Q: The target is a putative esterase from Eubacteriales: MIHETTLRARYGETDQMGIIYHPNYYVYFEIGRTEFLREMGGMSYKDMEDAGIMLPIVETHCRYRIPARYDDCLIVKTGIKDMTVARISFSYQLVRAEDGEILAEGETVSAFTNKEGRPVNLKKFNPEIYDKLFSFKTKAV
The binder is a nanobody, numbered sequentially along its chain: QVQLVESGGGLVQAEGSLRLSCLVSGDLVLFATYGWYRQAPGKQREFVARIVSSTKSAYADSVRGRFTISKDNSKKTLYLQMGSLQPEDTAVYYCRLEQEGDYWGQGTQVTVSS

Predicted complex (target, then binder):
Amino acid sequence: MIHETTLRARYGETDQMGIIYHPNYYVYFEIGRTEFLREMGGMSYKDMEDAGIMLPIVETHCRYRIPARYDDCLIVKTGIKDMTVARISFSYQLVRAEDGEILAEGETVSAFTNKEGRPVNLKKFNPEIYDKLFSFKTKAV
Amino acid sequence: QVQLVESGGGLVQAEGSLRLSCLVSGDLVLFATYGWYRQAPGKQREFVARIVSSTKSAYADSVRGRFTISKDNSKKTLYLQMGSLQPEDTAVYYCRLEQEGDYWGQGTQVTVSS
Repeated sequence: MIHETTLRARYGETDQMGIIYHPNYYVYFEIGRTEFLREMGGMSYKDMEDAGIMLPIVETHCRYRIPARYDDCLIVKTGIKDMTVARISFSYQLVRAEDGEILAEGETVSAFTNKEGRPVNLKKFNPEIYDKLFSFKTKAV
Repeated sequence: QVQLVESGGGLVQAEGSLRLSCLVSGDLVLFATYGWYRQAPGKQREFVARIVSSTKSAYADSVRGRFTISKDNSKKTLYLQMGSLQPEDTAVYYCRLEQEGDYWGQGTQVTVSS
């Protein structure tokens, strides 16, 4: 299951070299992840928090292939790479809409915690949410 | 391992139409980019068309408006619908899949007679 989010790279996101500054790619990934949960999962990140499930980031990766530039129309492709009862990993691909070039590839890993930040087994803590998210992982064909 | 098998090439008269198919099999990762390239005798391989997203595709200027790329996920088949063919479209056409690696089919010959 892949979600596609469209955005435009902004002037203020550039660095001294005149390309999109590398940390802003993680902001693009966050947008993609948030919209994935909203549209595919049927619940916003806020809804998950209201249900007592927090998703702190424990690991991030980004491989930069071709620089994004101001005013590029970008597509963030987002999917669930892997999921256990304790963690969920998202994969991302940043594509320039005009020519379809892959600009960057990324991954984020989140732990499942309660509101106190303590790890939970999501299958036990909220089996309905667990089963729903897991169903999107098993459709990678 | 990924395998790409093109079919549908052949001889066609100028102004004619042809539809190429590319059957995709093997281990696909979550993100894969599908496209068509072509190579005329004595020339470098050149970009023809690429699927950008679920709703958008990109084309070389030389084929824009005449060619249409599409993909049928249920059949695992990539298509290139070619219309208003001209002799300069004569080439071996290759489908391409880029994911963790770069995969090419064996090619299918398209010959457009005047």
How does it sit?

A: In CDR1, binder L30 and F31 lie against target I2 and nearby strands. In CDR2, binder V52 and S54 hydrogen-bond to target K77 and E4, while binder R50, K56 and A58 meet the target's 97–101 loop. In CDR3, binder E98 forms a salt bridge with target R65. All structures and binding changes here are computed, not measured.

Q: How does V29E fare against the starting design?

A: Better, by prediction, so it becomes the working design. Neither side chain keeps a steady contact with the target, leaving the gain unexplained.

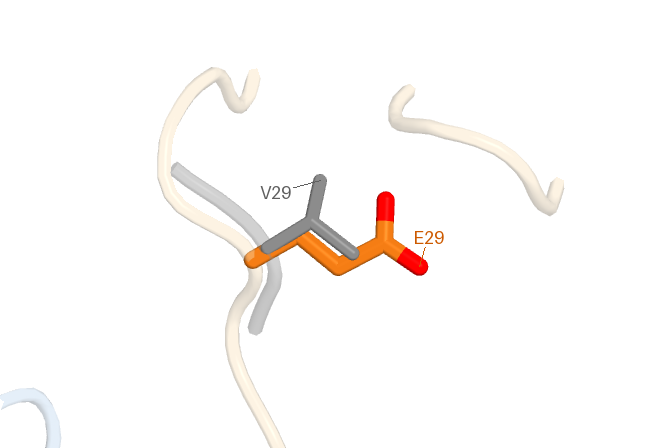
V29E, with no target residue close enough to draw; close-ups show old side chains gray, new ones orange and target residues blue. These views use one predicted model apiece and draw its polar contacts as dashes; a bond that most other predictions lack is treated as absent in the text.

Q: Should I worry about L30N/V52K?

A: Yes, predicted binding is far worse, and no reliable pose emerges. Binder L30 rested on target I2, G79 and T138, and binder V52 on target A97 and G100. Polar replacements may suit these spots poorly, though either could be responsible.

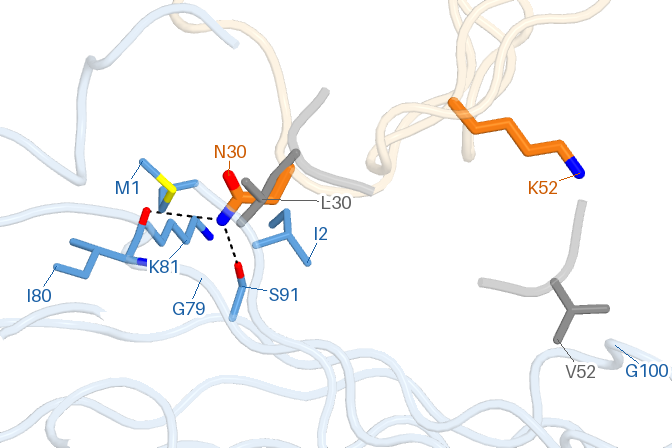
L30N/V52K, with target I2, G79 and G100 among the residues drawn.

Q: Is binding lower or higher after L28Y/S54G?

A: Much lower in the prediction, with no dependable pose. Binder L28 only grazed target A140, while binder S54 hydrogen-bonded to target E4. Losing the hydroxyl, loosening the loop or adding a bulky ring could each contribute.

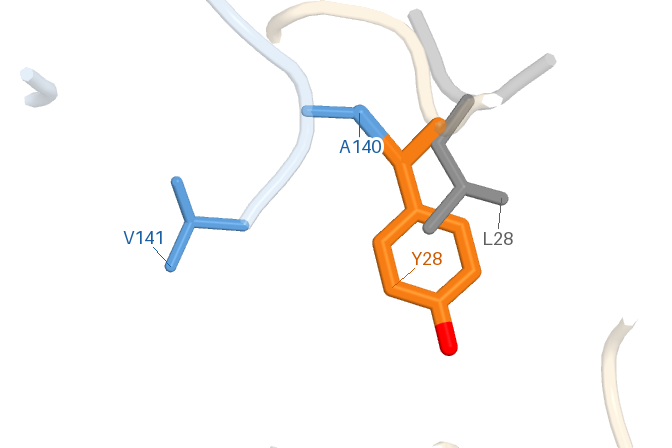
L28Y beside target A140 and V141.

Q: What does S53Y do?

A: Decline, a large predicted one. Binder S53 just brushed target E4, I75 and K77. The variant cannot be placed with confidence, perhaps because tyrosine lacks room there.

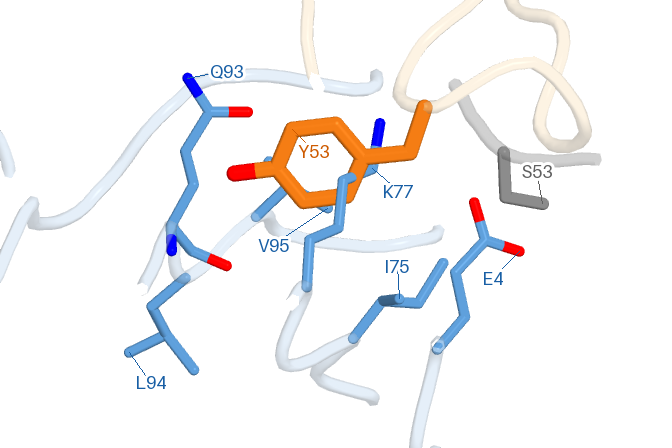
S53Y laid onto the earlier design's pose, with target residues including E4, I75 and K77.

Q: How does T33Q/E100S compare with the working design?

A: It is predicted to fare better, and both changes stay. Binder T33 hardly reached target Q93 and I102; the longer glutamine lies against I102 and hydrogen-bonds to the target's G100 backbone. Binder F31 also gains a backbone hydrogen bond to target Q93. Binder position 100 has no steady contact either way, but this trial cannot divide the credit.

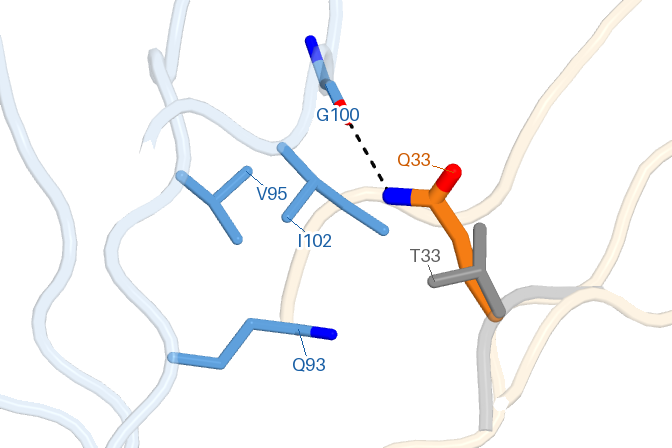
T33Q with target Q93, V95, G100 and I102.

Q: Might K56H wreck binding?

A: It is predicted to weaken it. Binder K56 lay against target A97 and E98, whereas histidine hydrogen-bonds to the A97 backbone. The new bond apparently does not repay the lost packing.

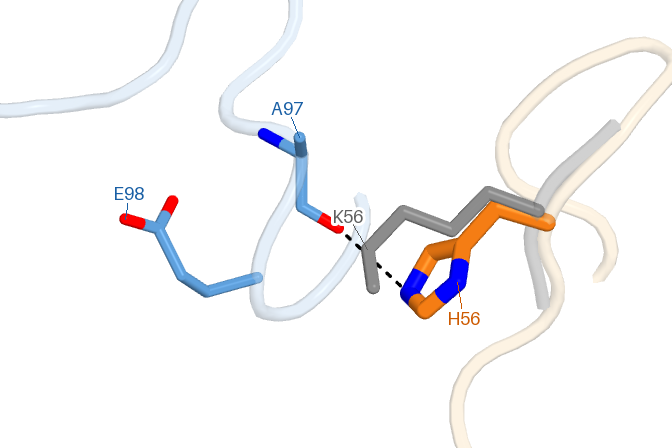
K56H with target A97 and E98.

Q: Does S54D lower or raise binding?

A: It lowers predicted binding. Binder S54 hydrogen-bonded to target E4 through both backbone and side chain. Aspartate loses those bonds and sets one negative charge beside another, which probably repels.

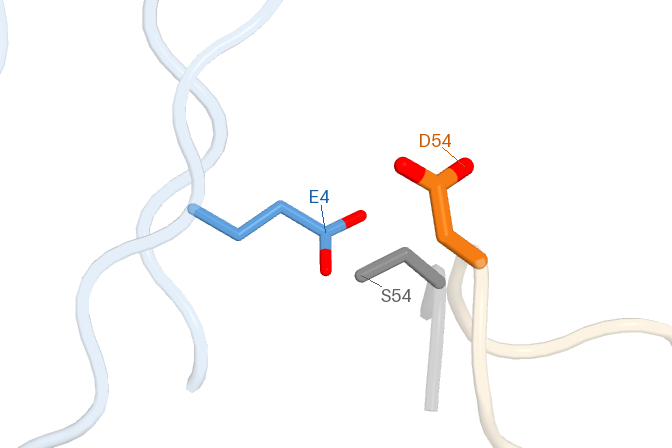
S54D beside target E4.

Q: A verdict on E98W?

A: Decline, as modelled. Binder E98 loses its salt bridge to target R65, and tryptophan finds no lasting contact. Charge pairing seems more useful here than bulk.

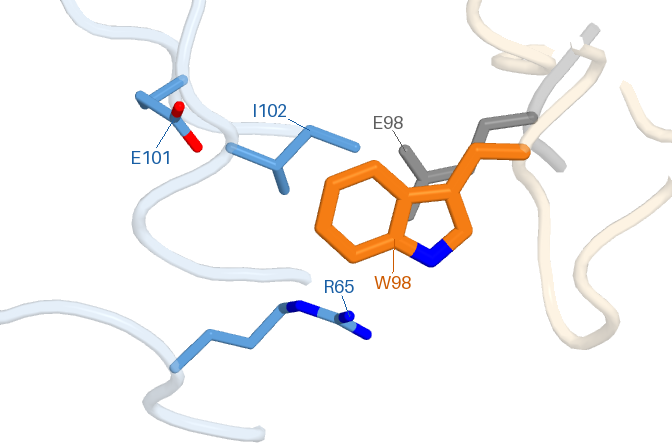
E98W with target R65, E101 and I102.

Q: How does L30Q/F31T fare?

A: Far worse, by prediction. Binder Q30 trades target G79 for M1 and T138, hydrogen-bonding to the M1 backbone. Binder F31 spanned target I2, K77, T78 and S91 through Q93, while threonine holds only Q93. Losing the ring's broad coverage is a likely cause, though not isolated.

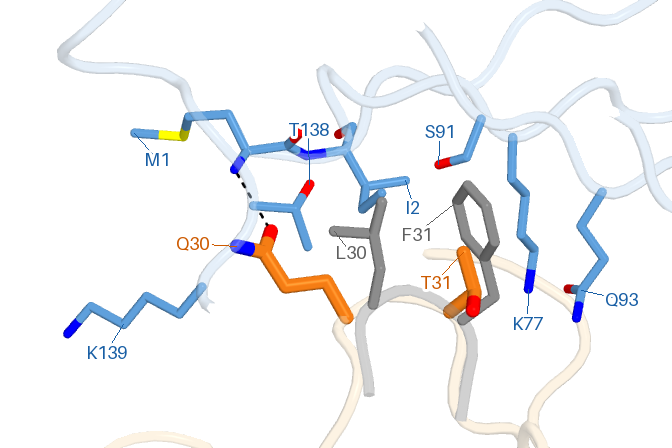
L30Q/F31T, with target residues including M1, I2, K77 and Q93.

Q: Is K56L/A58L cause for concern?

A: No, it should enhance binding, and both changes carry forward. Binder L56 keeps target A97 but drops target E98, and binder L58 rests on target D99 as alanine did. Binder Q99 gains a backbone hydrogen bond to target R65, while binder V52 leaves A97. The leucines may cover the loop better, but their separate effects are unknown.

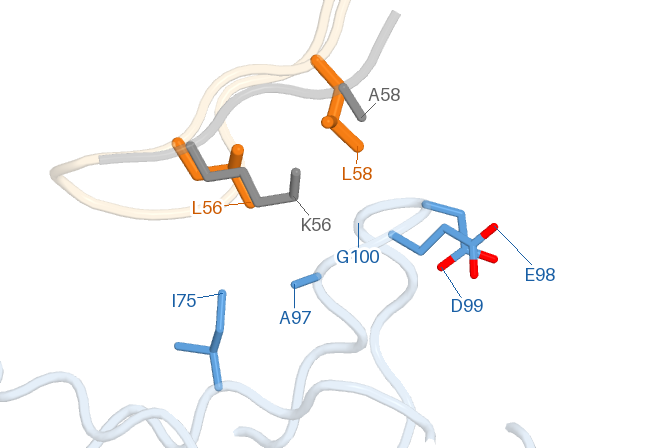
K56L/A58L with target I75 and A97 through G100.

Q: Lower or higher after R50K/V52A?

A: Lower, the prediction says. Binder K50 hydrogen-bonds to the target's G100 backbone, but gives up arginine's bond to the target's D99 backbone and salt bridge with target E101. Binder A52 keeps its backbone bond to target K77 yet no longer touches G100. Together these losses seem to outweigh a new hydrogen bond from binder S53 to target E4.

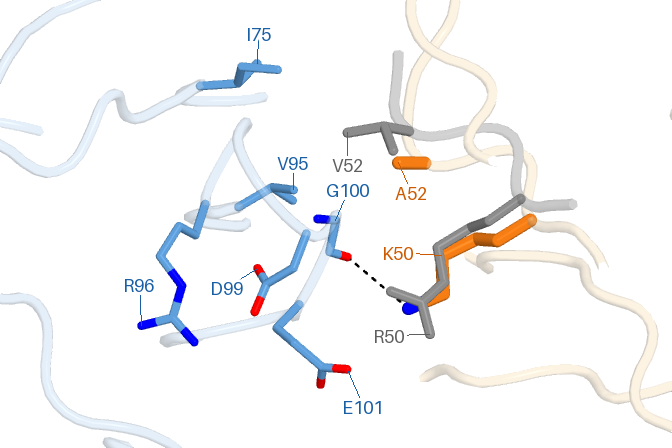
R50K/V52A, with target D99, G100 and E101 among the residues drawn.

Q: Can you sum up F31L/Q33N?

A: Decline, in computed binding. Binder L31 keeps most of the ring's neighbors but loses target T78 and the backbone bond to target Q93. Binder N33 still touches target I102, but hydrogen-bonds to target K77 instead of G100. Either smaller side chain may fit less well.

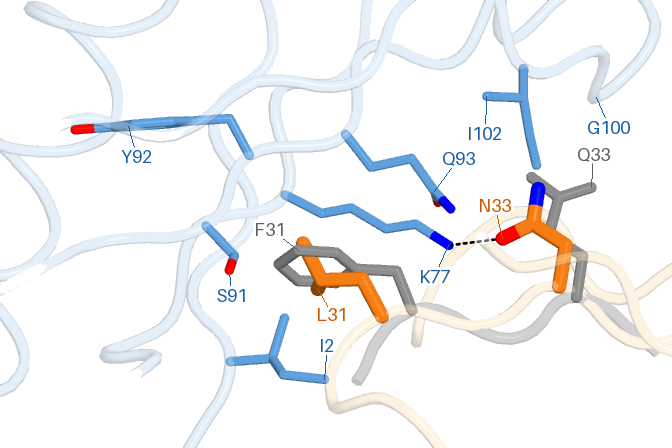
F31L/Q33N, with target residues including K77, Q93, G100 and I102.

Q: Briefly, how does A32P do?

A: It fares better in the prediction and joins the working design. Alanine had no steady contact, and proline only skims target V141. Binder L30 shifts from target I2 and G79 to K81. Proline restricts the backbone, so it may help by shaping CDR1.

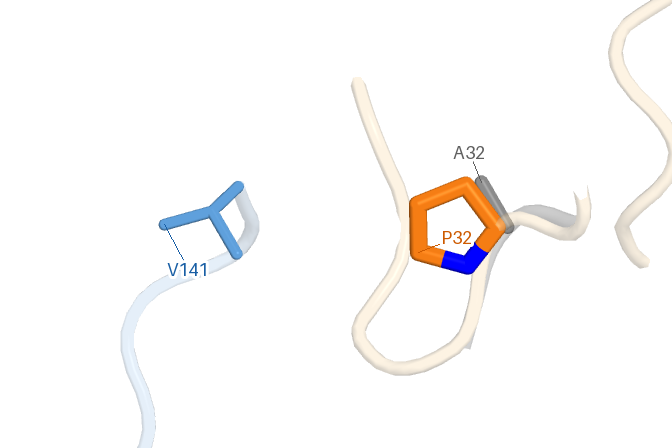
A32P near target V141.

Q: Should L28V/S54E worry me?

A: Yes, binding is predicted to worsen. Binder V28 touches target V141 as leucine did. Binder E54 keeps the backbone bond to target E4 but replaces the hydroxyl's bond with a like charge. That echoes S54D, making it the likelier cause.

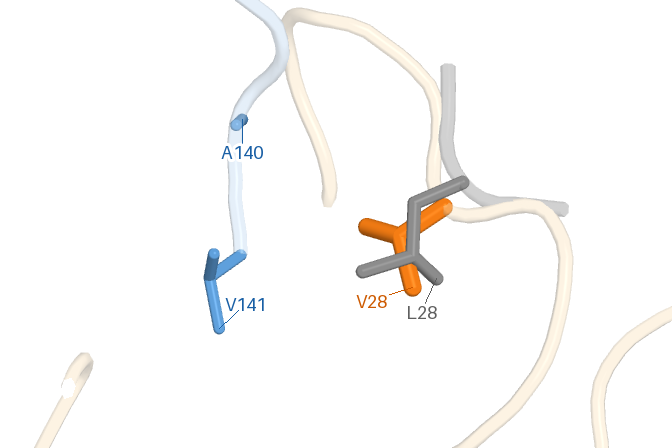
L28V beside target A140 and V141.

Q: Is binding lower or higher with S100H?

A: Neither; it is predicted to be essentially the same, so serine stays. Binder S100 lightly touched target R65 and E105. Histidine rests on target R63 and hydrogen-bonds to E105, yet these added contacts bring no clear benefit.

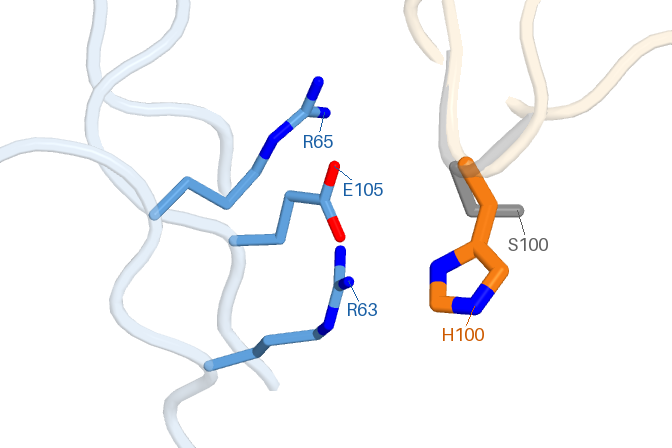
S100H with target R63, R65 and E105.

Q: What is the effect of G101R?

A: None to speak of, as predicted, so glycine stays. Neither residue at binder position 101 engages the target steadily.

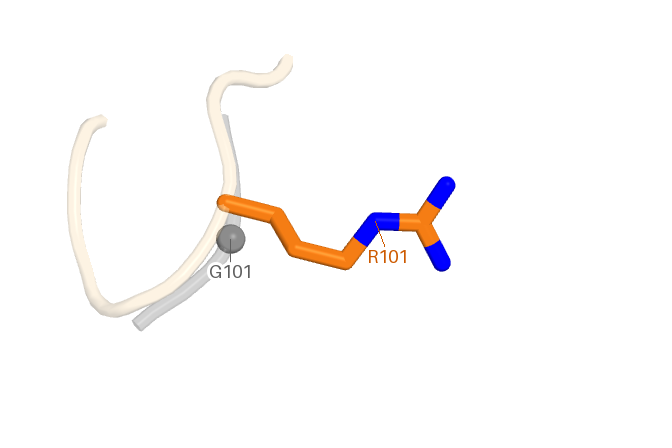
G101R, with no target residue near enough to draw.

Q: Which design comes out best?

A: The one carrying V29E/A32P/T33Q/K56L/A58L/E100S, predicted to bind far better than the start, with a confidently modelled interface: QVQLVESGGGLVQAEGSLRLSCLVSGDLELFPQYGWYRQAPGKQREFVARIVSSTLSLYADSVRGRFTISKDNSKKTLYLQMGSLQPEDTAVYYCRLEQSGDYWGQGTQVTVSS

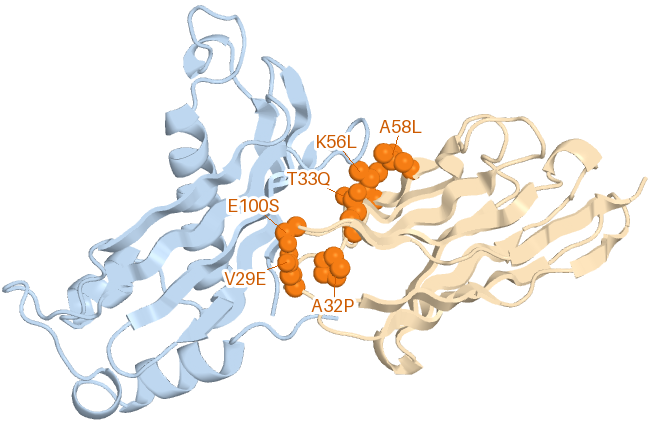
The final complex, target pale blue and binder pale orange, with side chains that differ from the start as orange spheres.

Q: What does this target want from a binder?

A: The predictions favor an aromatic ring at binder 31 across the target's K77 and Q93 strands, with leucine at 30 and proline at 32 alongside. Along the target's 97–102 loop, they favor binder glutamine at 33 and arginine at 50 to reach the backbone, and nonpolar side chains at 52, 56 and 58. Much of this evidence comes from paired changes.

Single changes support a small residue at binder 53, serine at 54 facing target E4, and an acid at 98 facing target R65. Glutamate at binder 29 is favored for unclear reasons, while 100 and 101 appear tolerant. The predictions discourage bulk at binder 53, histidine at 56, negative charge at 54, and giving up the salt bridge at 98.